Designing a nanobody against RaiA

The surface our binder covers is part sheet and part helix, with an aromatic ring lying among charged and polar side chains. It belongs to RaiA, a ribosome-associated translation inhibitor from Flavobacteriaceae.

Target sequence: MEAIFEFVQLDKSENLESFTQKKLNKLENKYNWIVRANVFFKRDENQKPDGYICEIKLSVPGPEIFAQSNENSFEAAIAQTVSDLERQCSKRKAKMTSH

Starting nanobody, numbered sequentially rather than by an antibody scheme: EVQLVESGGGLVQPGGSLRLSCAASGSISNIRFKAWYRQAPGKGRELVAGILLRGSTHYADSVKGRFTISRDNAKNTLYLQMNSLRPEDTAVYYCAFGEKGIPDEDDFKYWGQGTLVTVSS

Computed backbone of the complex, before any changes:
């Protein structure tokens, strides 16, 4: 799946991009109607030990699907955000097939 | 415990404007998503606009360019500026606060009682 990454006031991290991309590709394998993902990373140092923020917006048929997580590492925020996206994708798929 | 009270609804002509307010009381430190939902008669609730923890905004396609969500953290207040109102915007508007950063109404813990907006010629 095409993913567009933005590091808000952060240095780009190929490791975080690769970690996120793998999870998004796995999500697309289950939900092949996902068009694109926009991924944001932000650090809020005022929220220690948390403040590692991941936000992902999915371009999909119908209303946009999005999730944001604030955790104690970027990897934890990515995992939680993708888990929240999958739950929403599952509900959307059920609506698409319940006619 | 959080309580939400909406205000600013009313009757307005097509093309008019209204500003909705949502006053929050209680501790909101765990709130990750603040949103406006609406429910037209005989229909389900739908997300109108939301603002995430760090200020990212999301709008339903039907309201993009006409509605603006904003917040005042010092006053614990959420706003919805509604411009270029149309008859199809007629609904009860609900303020909702969620502890997750997702637009799923099943995950919202706190809801206001609603404020009626009627757009009628």
């Amino acid at each position: 799946m095409e993913a567009i990454f933005e590091f808000v006031q952060l240095d780009k991290s190929e490791n975080l991009e690769s970690f996120t991309q793998k999870k998004l590709n796995k999500l697309e394998n289950k939900y092949n109607w996902i068009v694109r993902a926009n991924v944001f990373f932000k650090r809020d140092e005022n929220q220690k030990p948390d403040g590692y923020i991941c936000e992902i917006k999915l371009s999909v048929p119908g209303p946009e699907i999005f999730a944001q997580s604030n955790e104690n590492s970027f990897e934890a925020a990515i995992a939680q955000t993708v888990s929240d996206l999958e739950r929403q994708c599952s509900k959307r798929k059920a609506k698409m097939t319940s006619h | 415990e959080v309580q939400l009270v909406e205000s600013g609804g009313g009757l307005v002509q097509p093309g008019g404007s209204l500003r909705l307010s949502c006053a929050a009381s209680g501790s909101i430190s765990n709130i990750r998503f603040k949103a406006w939902y609406r429910q037209a008669p005989g229909k389900g609730r739908e997300l109108v606009a939301g603002i995430l923890l760090r200020g990212s905004t999301h709008y339903a396609d039907s309201v993009k360019g006409r509605f603006t969500i904003s917040r005042d953290n010092a006053k614990n207040t959420l706003y919805l500026q509604m411009n270029s109102l149309r008859p199809e915007d007629t609904a009860v508007y609900y303020c909702a606060f969620g502890e997750k950063g997702i637009p799923d109404e099943d995950d919202f813990k706190y809801w206001g009682q609603g404020t009626l907006v009627t757009v009628s010629s």

The target's strands present K42, E55, F66, A67, Q68 and N70, while its helix presents D84, R87, Q88 and K91. Every structure here, and every verdict on whether binding rises, falls or holds, is computed rather than measured. Each candidate changes the running best, which to begin with is the starting nanobody.

1. The binder's I102, in CDR3, rests against the target's A67 and D84. Is I102Y predicted to help or hurt? Neither. Tyrosine keeps those neighbors and reaches the target's Q88, but the binder's D104 stops leaning on the target's K91. The gain and loss may cancel, and we keep isoleucine.

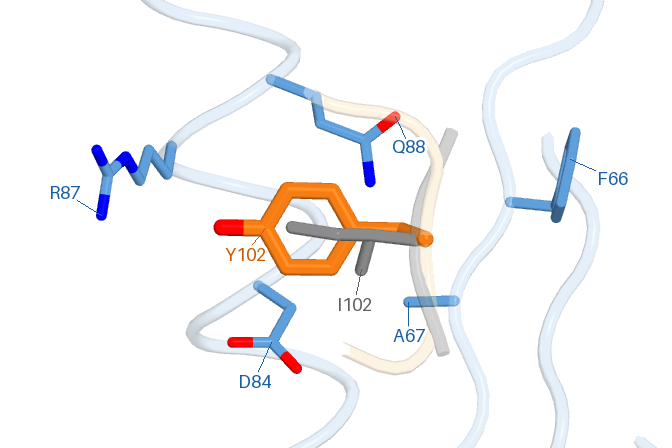
I102Y, with the old side chain gray, the new one orange, and the target's F66, A67, D84, R87 and Q88 blue. Each close-up shows one of several predicted models, with close polar atoms joined by dashes; the text counts only contacts that most of the models share.

2. In CDR2, the binder's S56 hydrogen-bonds to the target's E55. So if I introduce S56H, does predicted binding go down? Yes, it drops sharply. The variant cannot be placed reliably on the target. Perhaps an imidazole ring is too bulky for a spot that suits a small hydroxyl.

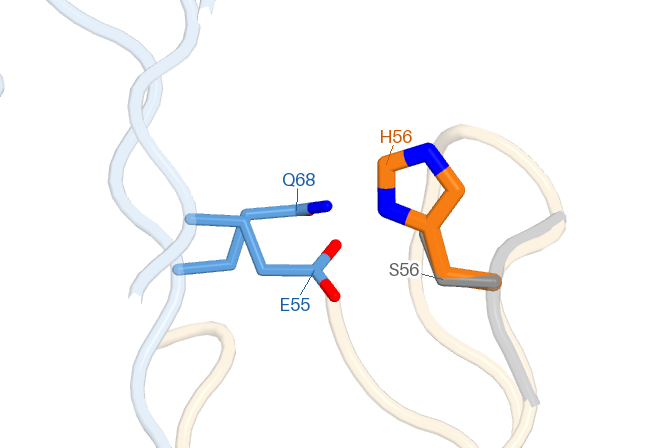
S56H laid onto the earlier design's pose, beside the target's E55 and Q68.

3. Besides that serine, take the binder's L53, which touches the target's N70 and makes a backbone hydrogen bond to Q68. Is the L53R/S56T variant expected to hold on more tightly? Seemingly not; its grip loosens. No dependable arrangement emerges, and we cannot tell whether the new charge, the added methyl group or both are responsible.

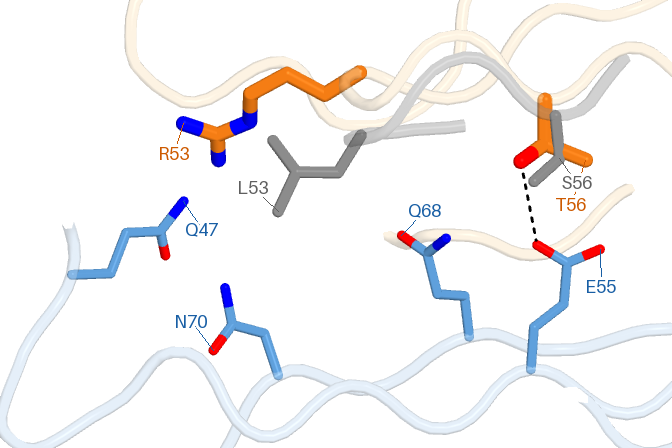
L53R/S56T with the target's Q47, E55, Q68 and N70.

4. The binder's D106, in CDR3, forms a salt bridge with the target's K91. If D106N were made, would modelled binding suffer? No, it would hold steady. The neutral asparagine finds no lasting partner, and the binder's D104 again loses its close fit against K91. This bridge seems dispensable, possibly because D104 also offers a negative charge. Aspartate stays.

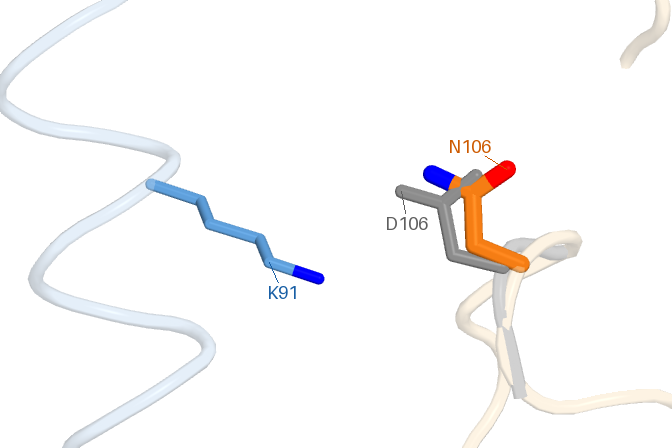
D106N beside the target's K91.

5. The binder's F33, in CDR1, lies against the target's F66, and its G101, in CDR3, hydrogen-bonds backbone to backbone with the target's Q68. Following F33W/G101K, how does predicted binding compare with the running best? It is far worse. The complex has no trustworthy geometry. Both changes add bulk at close contacts, so either could crowd the interface.

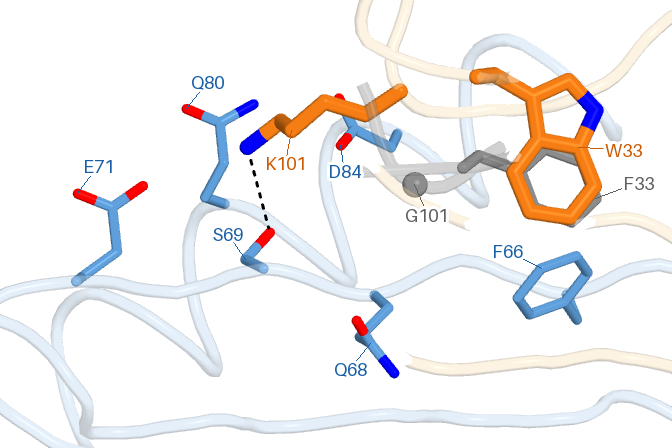
F33W/G101K with target residues including F66, Q68, S69 and D84.

6. The binder's L52, in CDR2, sits against the target's E55, F66 and Q68. Can you say whether L52F raises predicted binding? It doesn't; it lowers it. An aromatic ring might seem a natural partner for F66, but the model cannot settle on a placement, leaving no contacts to explain the loss.

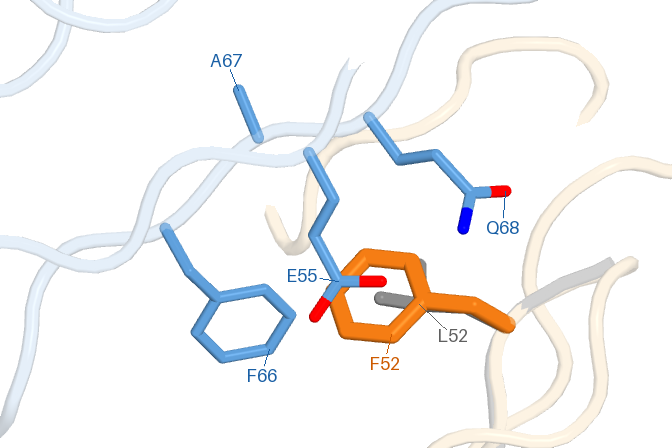
L52F laid onto the earlier design's pose, near the target's E55, F66, A67 and Q68.

7. Return to the binder's I102, against the target's A67 and D84. Does I102T help or hurt in the prediction? It helps. Threonine keeps both contacts, and the binder's D104 gains a salt bridge with the target's R87. Since tyrosine was tolerated, space is probably not limiting; a compact polar residue may simply let the loop settle better against a charged helix. I102T becomes the running best.

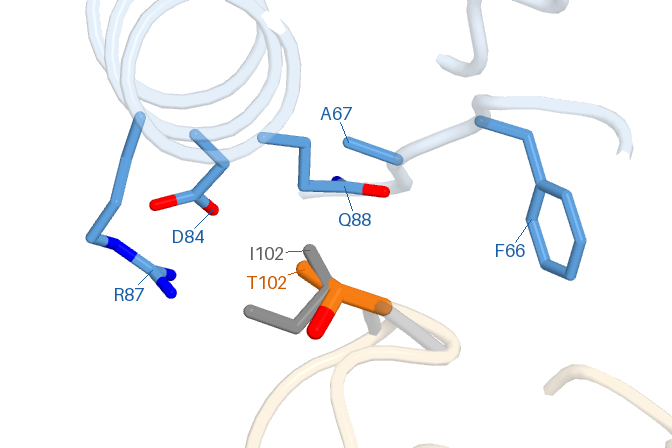
I102T with the target's F66, A67, D84, R87 and Q88.

8. The binder's F33 and its CDR3 residue P103 both press on the target's F66. If I introduce F33Y/P103L, does computed binding go down? Yes, steeply. The binder's position becomes uncertain. The extra hydroxyl might fit badly, or losing proline's rigid ring might loosen the loop, but this candidate cannot separate the two.

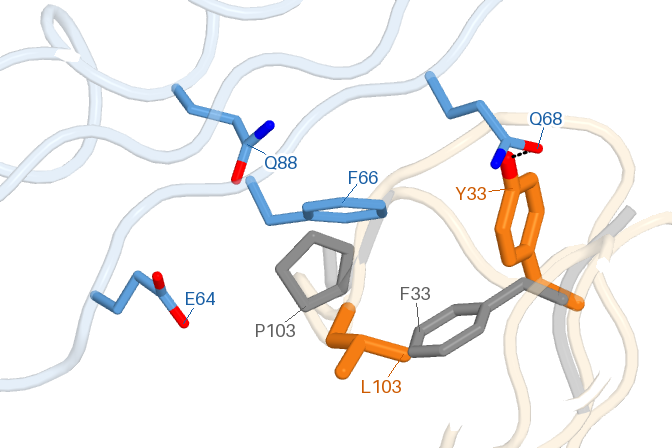
F33Y/P103L with the target's E64, F66, Q68 and Q88.

9. The binder's G101 meets the target's Q68 through its backbone. Is the G101T variant predicted to grip more tightly? Seemingly not; its grip loosens greatly. The backbone bond survives, and threonine even touches Q68. Over in CDR2, however, R54 loses the target's F40 and S56 loses its bond to the target's E55. Making room for a side chain apparently shifts the binder elsewhere.

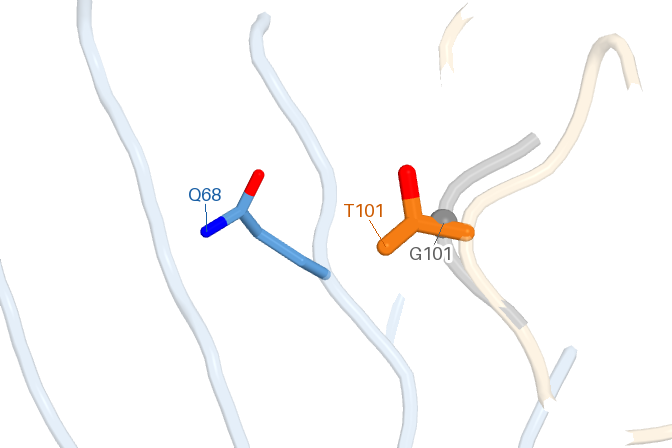
G101T beside the target's Q68.

10. The binder's R32, in CDR1, only grazes the target's Q68 and N70, while its K100, in CDR3, sits near the like-charged R87 of the target. If R32K/K100R were made, would predicted binding suffer? No, it would stay about level. K32 makes no lasting contact. R100 bridges to the target's D84, and the binder's P103 reaches Q88, but the lingering positive charge near R87 may limit the benefit. Neither change is kept.

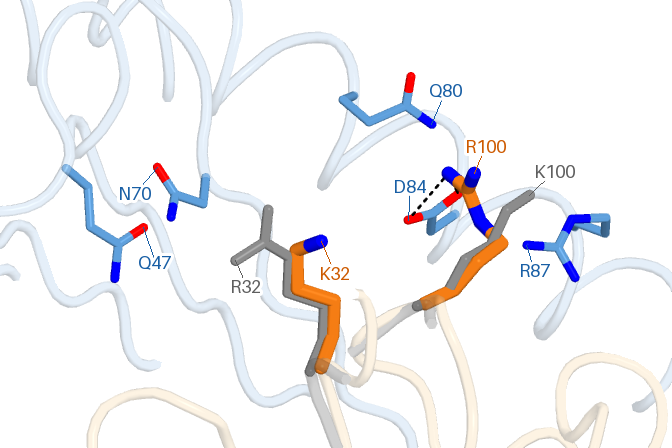
R32K/K100R with the target's Q47, N70, Q80, D84 and R87.

11. The binder's L52 still touches the target's E55, F66 and Q68, now in a design carrying T102. Following L52F, how does modelled binding compare with the running best? It is comparable. Phenylalanine keeps the same neighbors, while the binder's R54 leaves the target's F40 and E55 for a salt bridge with D44. The ring evidently fits in this background, though with no net gain, so leucine stays.

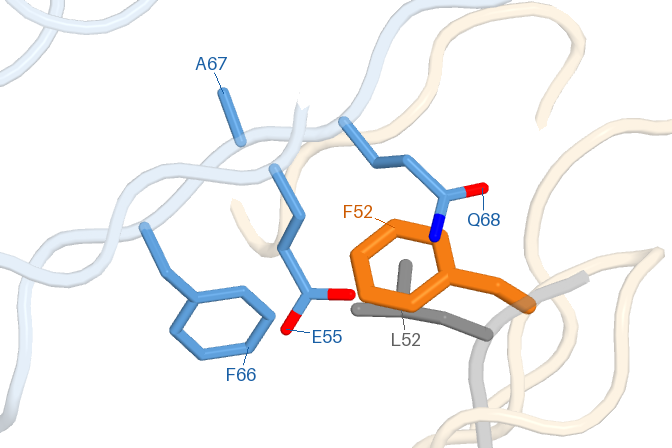
L52F with the target's E55, F66, A67 and Q68.

12. The binder's H58, in CDR2, hydrogen-bonds to E64 in a target loop and lies against F66. Would you say H58F raises predicted binding? It doesn't; it lowers it. Phenylalanine preserves the contact with F66 but cannot supply the hydrogen bond. Histidine probably suits this spot by offering a ring and a polar group together.

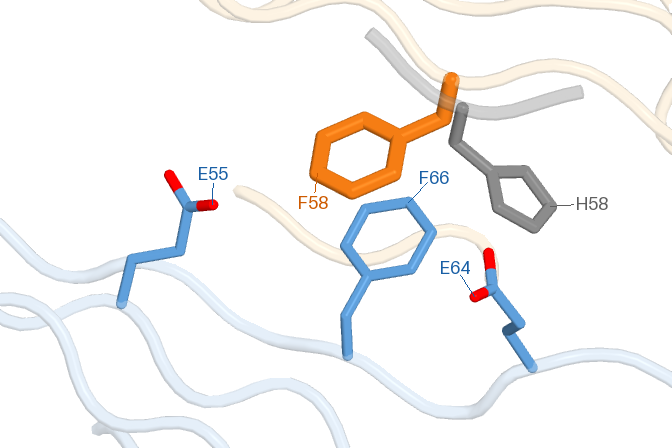
H58F with the target's E55, E64 and F66.

13. Consider again the binder's G101 and its backbone bond to the target's Q68. Is G101Q expected to help or hurt? It hurts badly. No credible placement is found. Unbranched at its base and flexible, glutamine does not rescue what threonine lost, which suggests that this position needs glycine's small size or backbone freedom.

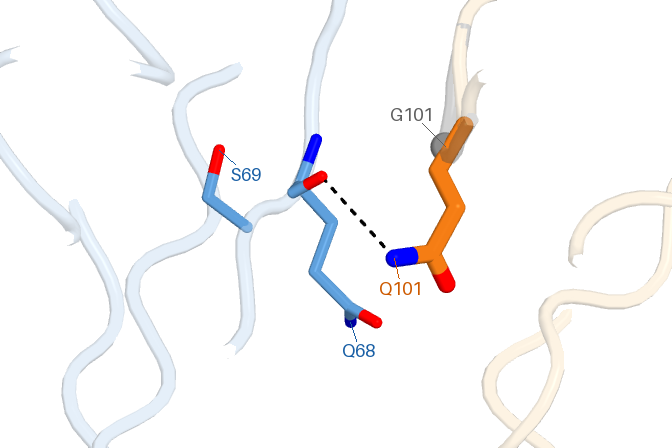
G101Q with the target's Q68 and S69.

14. The binder's R54, in CDR2, lies against the target's F40 and E55 and forms a salt bridge with the latter. So if I reverse its charge with R54D, does predicted binding go down? No, it goes up greatly. Aspartate bridges to the target's K42 and hydrogen-bonds to Q68. The binder's S56 switches its bond from E55 to K42, and its L52 leaves E55 and F66. Pairing with K42, which could have repelled arginine, seems to outweigh the like charge of nearby E55. We carry R54D forward alongside I102T.

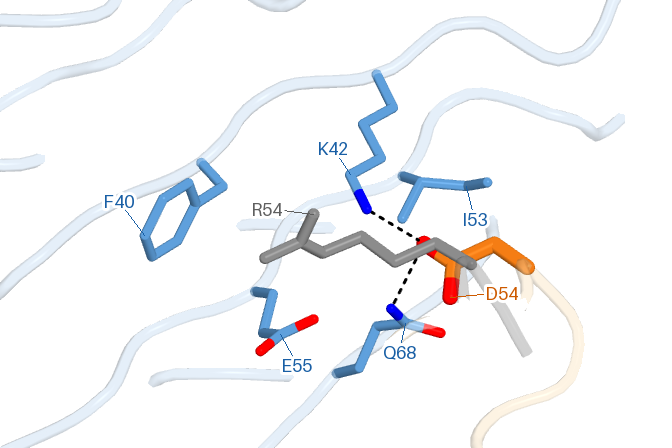
R54D with the target's F40, K42, I53, E55 and Q68.

15. The binder's S56 now hydrogen-bonds to the target's K42. Does the S56G variant hold on more tightly in the model? Seemingly not; its grip stays similar. Glycine makes no steady contact, so the hydroxyl appears optional once D54 engages K42. The earlier trouble with histidine may therefore reflect bulk more than a lost bond. We keep serine.

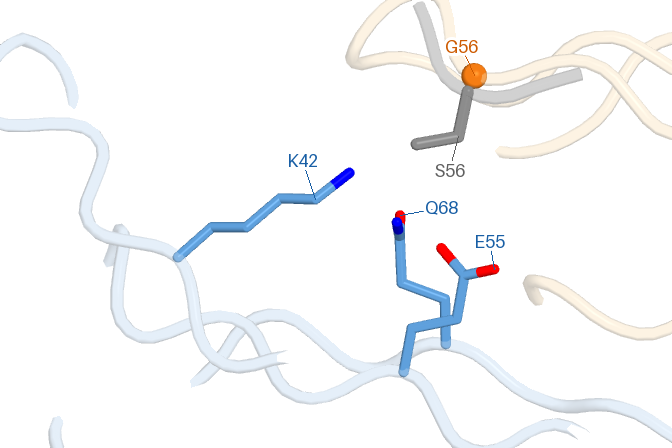
S56G with the target's K42, E55 and Q68.

16. At this point the binder's L52 touches only the target's Q68, and its L53 just brushes Q47 in a target loop. If L52F/L53R were made, would predicted binding suffer? No, it would improve. F52 spans E55, F66 and Q68, while R53 remains a glancing neighbor of Q47. The binder's S56 returns from K42 to E55, its K100 loses a bridge to D84, and its T102 leaves A67. The ring may fill space opened by R54D, but neither change was tried alone in this background. Both join the running best.

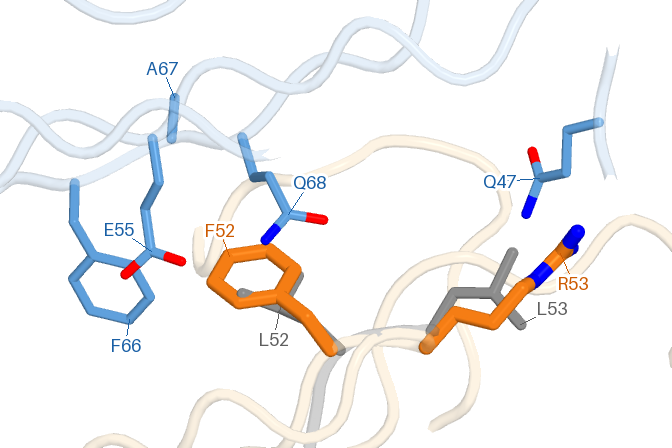
L52F/L53R with the target's Q47, E55, F66, A67 and Q68.

17. The binder's F33 rests on the target's F66, and its H58 now hydrogen-bonds to E55 while touching K57 and F66. Following F33Y/H58K, how does predicted binding compare with the running best? It is far worse. Both new residues touch F66, and K58 bridges to E55. The binder's S56 loses E55, although its D54 escapes that like charge and its K100 and T102 regain D84 and A67. These contacts do not explain so large a fall, and neither change can be singled out.

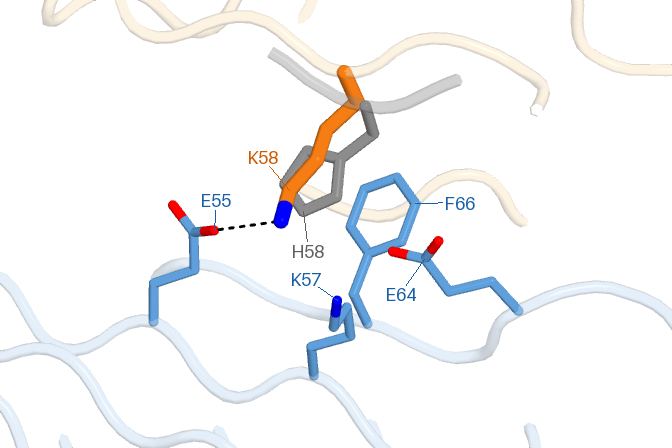
H58K with the target's E55, K57, E64 and F66.

The best design overall is candidate 16, carrying L52F/L53R/R54D/I102T. It is predicted to bind far better than the starting nanobody, with a confidently modelled interface.

Final sequence: EVQLVESGGGLVQPGGSLRLSCAASGSISNIRFKAWYRQAPGKGRELVAGIFRDGSTHYADSVKGRFTISRDNAKNTLYLQMNSLRPEDTAVYYCAFGEKGTPDEDDFKYWGQGTLVTVSS

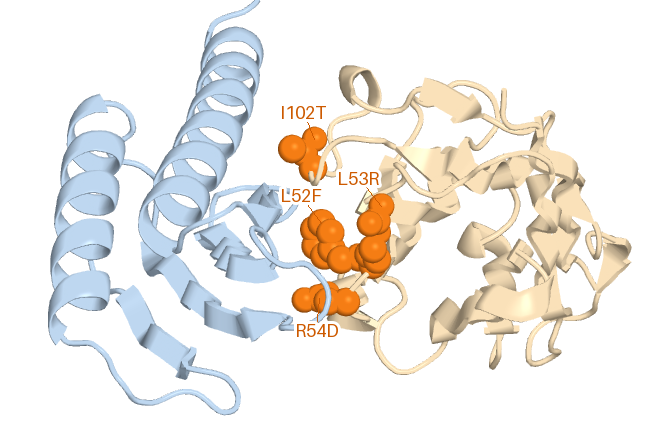
The whole final complex, with the target pale blue, the binder pale orange, and side chains that differ from the start as orange spheres.

So what does this target want from a binder? The predictions favor surrounding the target's F66 with rings and nonpolar side chains, here the binder's F33, framework L47, F52, H58 and P103. Phenylalanine at 52 depends on context, appearing in an improved design only alongside D54 and R53. At 58, they favor histidine, which can also hydrogen-bond to a target glutamate.

They favor glycine at binder position 101, backbone to backbone with the target's Q68, and aspartate at 54, facing K42 and Q68. Position 56 seems best kept small. Against the helix, they favor threonine at 102 and acidic partners for the target's R87 and K91, supplied by the binder's D104, D106 and D107, though the charge at 106 appears optional.

They argue against a side chain at 101, bulk at 56 and a purely nonpolar ring at 58. Replacing F33 calls for caution, since every candidate that did so fared far worse, although always with a second change. And a new salt bridge alone is no promise of better predicted binding, because contacts elsewhere can shift with it.